# Redesigning a nanobody against an anti-sigma factor antagonist

Our target was an anti-sigma factor antagonist from Streptomycetaceae.

Here is its sequence: MTPPPSSFTFTVEVSRSTAHLHLAGDLDYDTGDTLVQEADRCLTDHPHLRELRLDCAHLCFCDSVGISSLLTIHRRTTARTVRLRLENSPPFLQRLLDVTGIQQLFAQPQTSQQAE

And here is the starting nanobody, numbered sequentially rather than by an antibody scheme: QVQLQESGGGLVQPGGSLRLSCAASGFTISENINYWVRQAPEKGLEWVSTILGDENEAYYKDSVKGRFTVSRDNAKNTLYLQMNSLKPEDAAQYYCATVFGNYNYREYRGQGTQVTVSS

Every structure and outcome that follows was predicted by computer, and none has been tested experimentally.

## 1. Y103->R

We begin in the binder's CDR3 with Y103->R, which was superior to the starting nanobody by the score. Tyrosine had made no consistent contact, whereas arginine formed a salt bridge with target D26 and lay against target F61. Pairing with that acidic loop residue probably helped, although binder E107 also gained a salt bridge, to target R95. This design became the template, meaning the best so far and the basis for further substitutions.

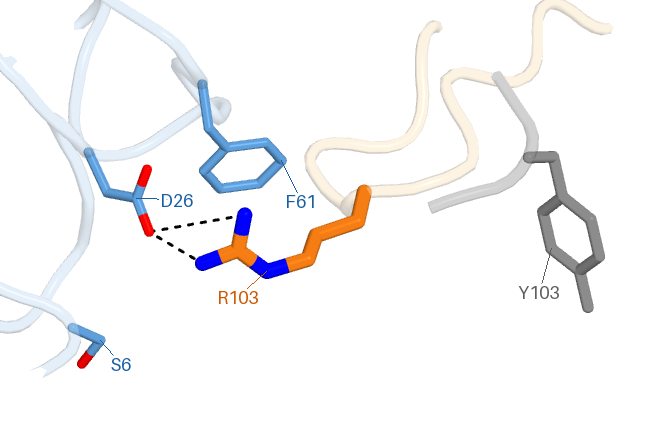
Y103->R near target S6, D26 and F61, with the old binder overlaid on the new pose, the old side chain gray, the new one orange and target residues blue. Here and below, any dashes link polar atoms that lie close in one sampled model; the description keeps to bonds found in a majority of the models.

## 2. V99->N

The substitution V99->N, also in CDR3, was inferior to the template by the score. Both side chains touched L96 on a target helix, so the contact survived while its chemistry changed. A polar amide is presumably a poorer neighbor for leucine, and valine stayed.

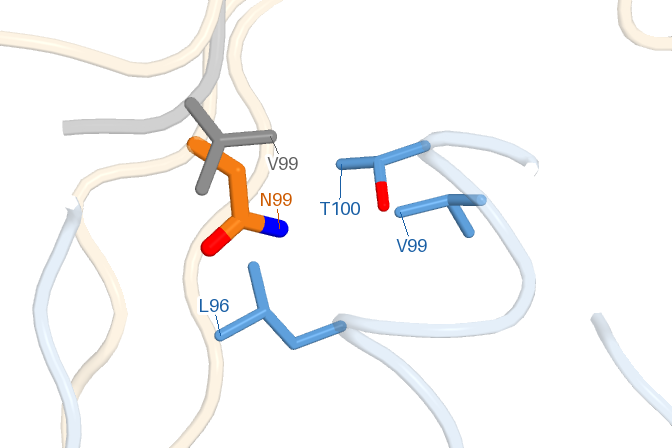
Binder V99->N beside target L96, V99 and T100.

## 3. E31->R

Over in CDR1, E31->R left the score essentially unchanged and was not kept. Glutamate had only grazed target S64, and arginine found no lasting partner. Binder I33 lost contact with target I67, at no evident cost. Position 31 seemed too peripheral for a charge reversal to matter.

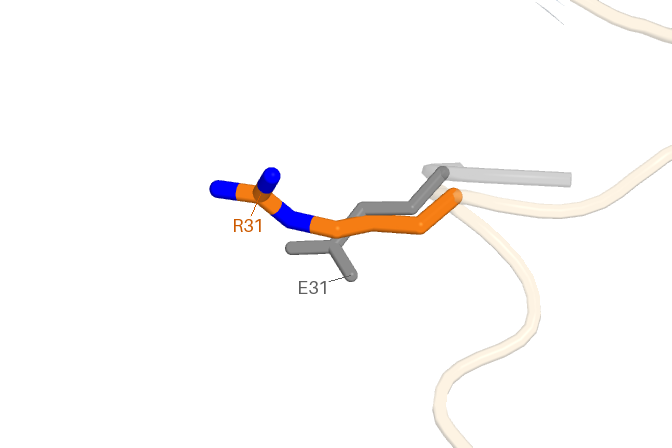
E31->R, with no target residue near enough to draw.

## 4. N102->D

With N102->D in CDR3, the design was superior by the score and became the template. Asparagine had brushed target F61 and D63, and aspartate brushed only F61, which explains little. The benefit may have been indirect: binder Y105 recovered its contact with target F61 and its hydrogen bond to the backbone of target C62, both lost in design 1.

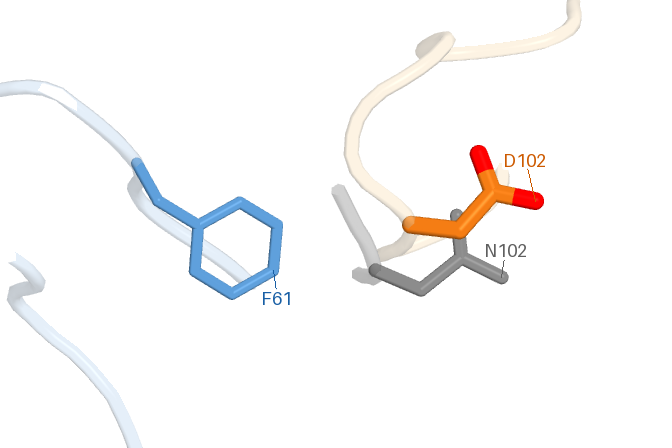
N102->D alongside target F61.

## 5. Y105->Q

By the score, the CDR3 substitution Y105->Q was inferior, so tyrosine remained. Glutamate still reached target F92, but gave up the contact with target F61 and the bond to the C62 backbone. The backbone of binder G53 also lost a hydrogen bond to target S64. A broad aromatic ring plausibly suited these phenylalanines better than a flexible amide.

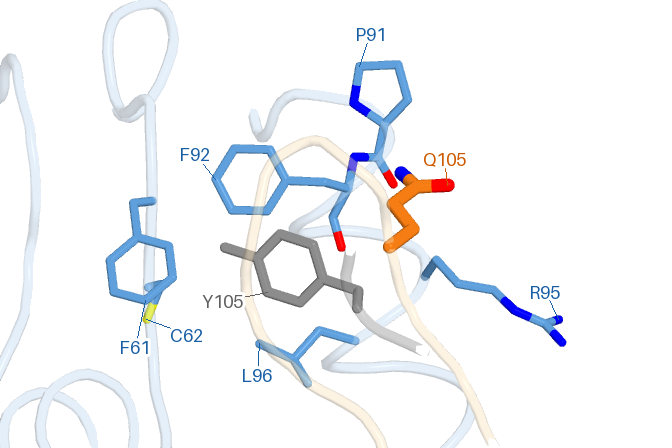
Y105->Q among target F61, C62, P91, F92, R95 and L96.

## 6. D102->W

Next came D102->W, which proved inferior by the score and was dropped. Tryptophan rested on target F61, which aspartate had hardly reached. Meanwhile, binder Y105 traded target F61 and the C62 hydrogen bond for contacts with target R95 and L96. The bulky ring may have won its own contact at a neighbor's expense.

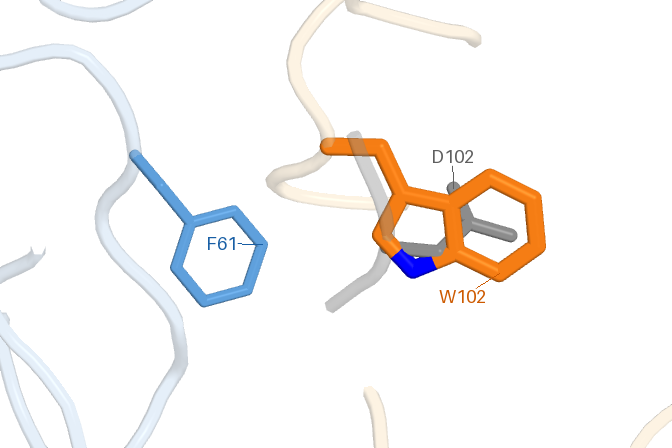
D102->W shown with target F61.

## 7. R103->K

The design carrying R103->K was inferior by the score, and arginine was retained. Lysine touched target C60 in place of D26 and F61, the pose shifted, and binder Y105 again lost its bond to target C62. Positive charge alone was apparently insufficient. Arginine's flat guanidinium group can pair with a carboxylate while lying against a ring, something lysine does less readily.

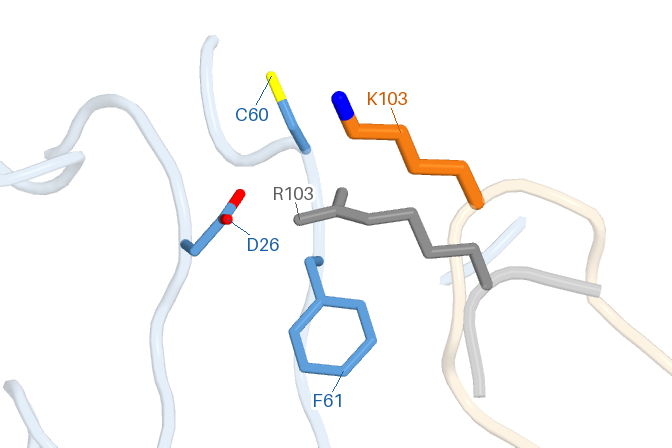
R103->K near target D26, C60 and F61.

## 8. L52->H

Turning to CDR2, L52->H was far inferior by the score and was set aside. Leucine had sat against target I67 and S68; histidine left I67, touched target L71 and hydrogen-bonded to S68. Around it, binder G53 and E57 lost their hydrogen bonds to target S64 and S68, respectively. A rigid, polar ring probably fitted this helix poorly, despite making a bond of its own.

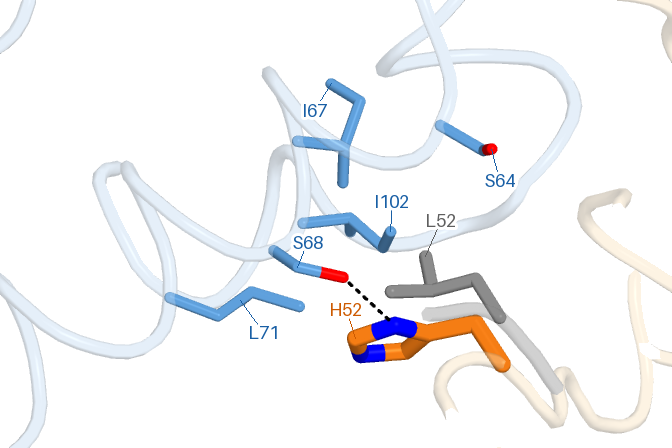
L52->H with target S64, I67, S68, L71 and I102.

## 9. T50->I

In the same loop, T50->I gave a design markedly inferior by the score, so threonine stayed. Threonine had hydrogen-bonded to the backbone of target T100. Isoleucine, which has no hydroxyl, leaned on target I102 instead. The likely lesson is that added hydrophobic contact could not repay the loss of that backbone bond.

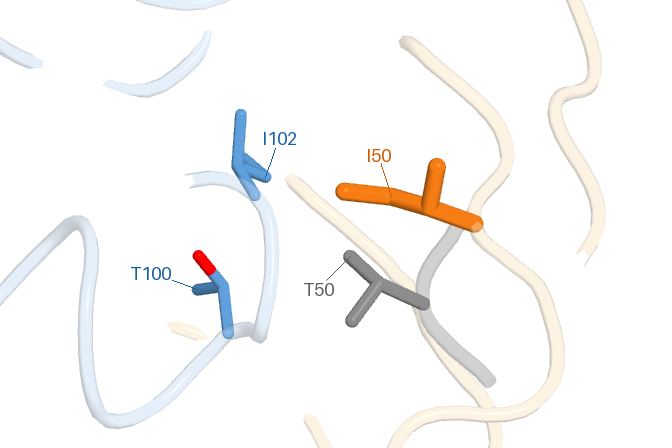
T50->I beside target T100 and I102.

## 10. G101->D

Back in the binder's CDR3, G101->D was superior by the score and gave us a new template. Glycine had only skimmed target F61 and D63. Aspartate settled against target D63 and S64, hydrogen-bonding to both the backbone and the side chain of S64. A carboxylate readily accepts such bonds, which probably outweighed any repulsion from D63.

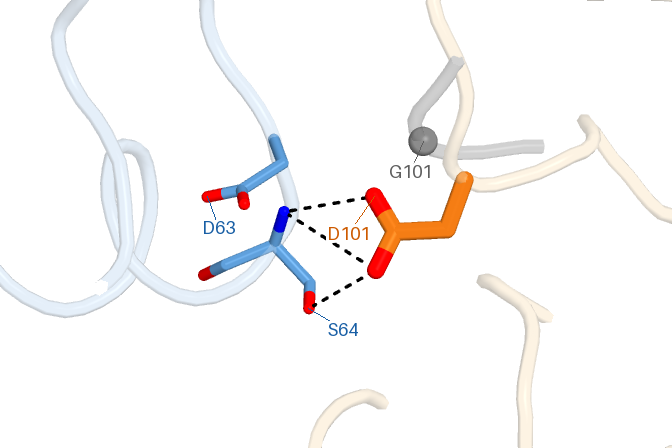
Binder G101->D next to target D63 and S64.

## 11. R103->D

Reversing a charge with R103->D made the design far inferior by the score, and it was discarded. The salt bridge to target D26 and the contact with target F61 vanished, leaving aspartate without a regular partner. Binder D101 also lost its hydrogen bonds to target S64. Repulsion from D26 may have unsettled a binder loop that already carried D101 and D102.

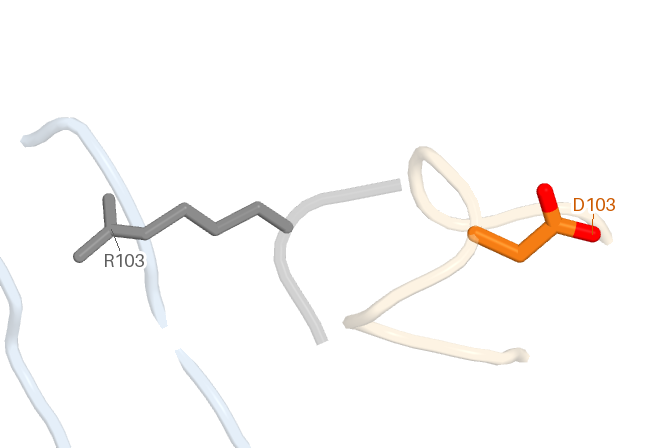
R103->D, with the old binder overlaid on the new pose and no target residue close enough to show.

## 12. Y105->N

Y105->N came out inferior by the score, leaving the template as it was. Asparagine preserved the hydrogen bond to the backbone of target C62, but lost tyrosine's contacts with target F61, F92 and L96. That suggests the bond was not enough without a large side chain covering the hydrophobic patch.

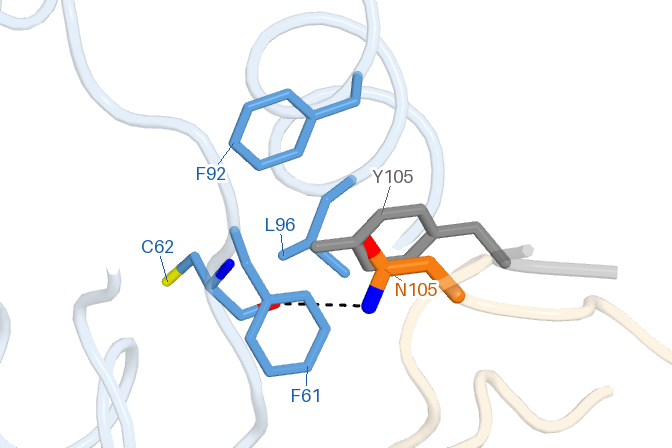
Y105->N amid target F61, C62, F92 and L96.

## 13. E57->M

In CDR2, the score placed E57->M as inferior to the template, which kept its glutamate. A hydrogen bond to target S68 became a simple contact through methionine, and binder Y59 lost touch with target I102. The serine hydroxyl seemed to favor a polar partner.

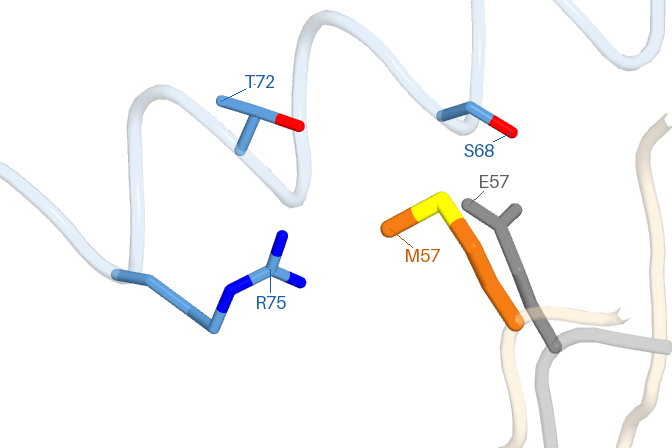
E57->M near target S68, T72 and R75.

## 14. Y105->R

With Y105->R, we had a design that was inferior by the score and went no further. Arginine held on to target F61 and F92, but lost target L96 and the C62 backbone bond. Recall that asparagine had kept the bond and lost the packing. Tyrosine's advantage was probably that it supplied both.

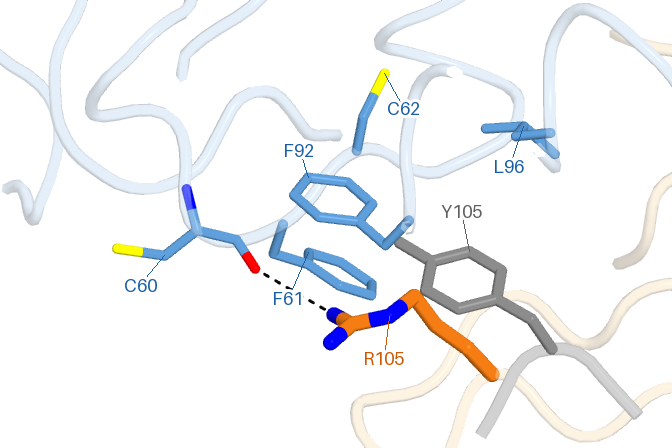
Y105->R with target C60, F61, C62, F92 and L96.

## 15. R103->V

R103->V was inferior by a wide margin on the score, so arginine remained. Valine maintained contact with target F61, but could form no salt bridge with target D26. Tyrosine, lysine and aspartate had also lacked that bridge, making it the likeliest reason arginine was favored here.

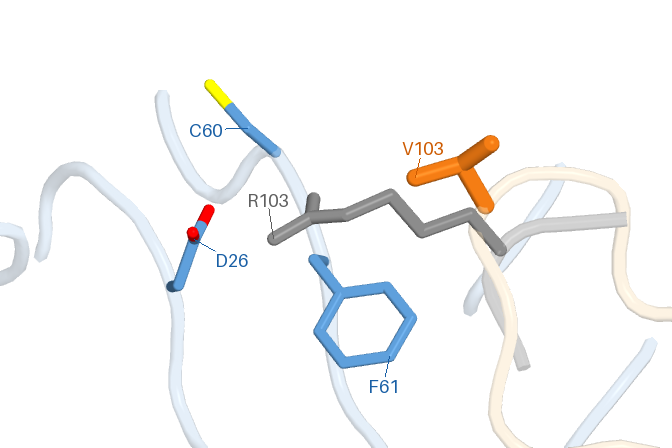
R103->V beside target D26, C60 and F61.

## 16. I33->L

The CDR1 substitution I33->L was inferior by the score and was not adopted. Leucine kept isoleucine's contacts with target S64 and T100 and added target L96, while binder L52 lost target S64. These contacts do not clearly explain the outcome.

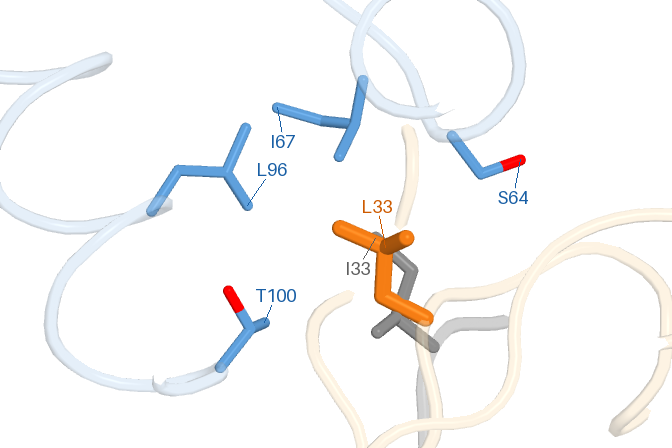
I33->L among target S64, I67, L96 and T100.

## 17. N32->S

One residue away, N32->S was level with the template by the score and was not carried forward. Neither asparagine nor serine made a persistent contact with the target, which fits the lack of change.

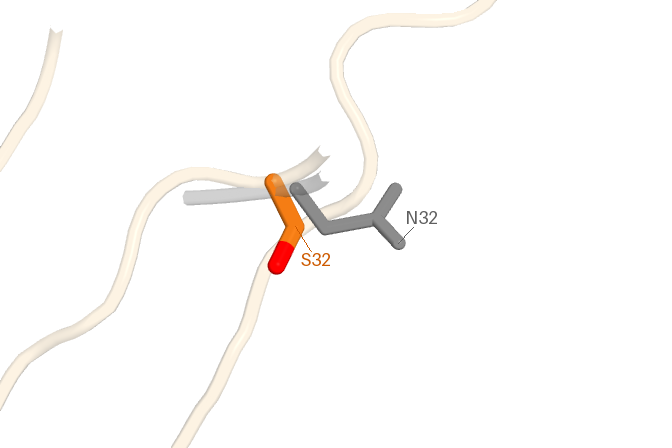
N32->S, with no target residue within drawing range.

## What this target wants from a binder

The best design overall was design 10, carrying G101->D/N102->D/Y103->R. It was far superior to the start by the score, and its interface was predicted with moderate confidence.

Here is its sequence: QVQLQESGGGLVQPGGSLRLSCAASGFTISENINYWVRQAPEKGLEWVSTILGDENEAYYKDSVKGRFTVSRDNAKNTLYLQMNSLKPEDAAQYYCATVFDDRNYREYRGQGTQVTVSS

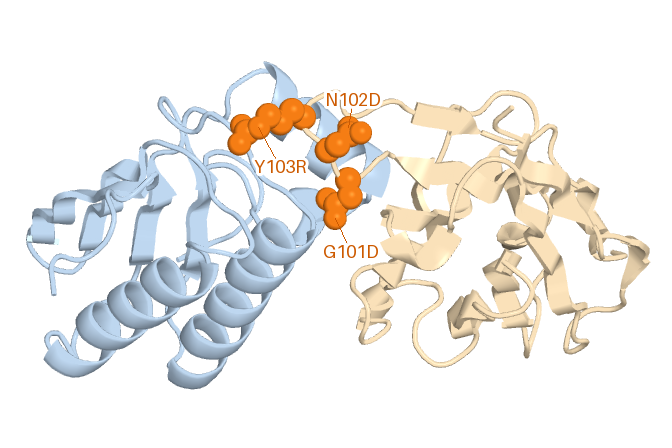
The whole final complex, with the target pale blue, the binder pale orange and the side chains of G101->D/N102->D/Y103->R as orange spheres.

So what should we take away? In the binder's CDR3, the predictions favored arginine at 103 to pair with target D26, and aspartate at 101 to hydrogen-bond with target S64. They favored tyrosine at 105, covering target F61, F92 and L96 while bonding to the C62 backbone. Aspartate at binder 102 seemed to help indirectly, and nonpolar valine at binder 99 suited target L96.

Outside that loop, they favored threonine at binder 50 for the backbone of target T100, glutamate at 57 for target S68, and aliphatic packing from binder I33 and L52. Binder Y35, W47, Y59 and E107 also made contacts, but were never varied.

The largest predicted penalties came from putting aspartate or valine at binder 103, histidine at 52 or isoleucine at 50. Tryptophan at 102 was disfavored too, as were even the conservative choices of lysine at 103 and leucine at 33. Overall, the predictions favored giving loosely engaged CDR3 positions suitable polar side chains while preserving the packing and backbone hydrogen bonds around them.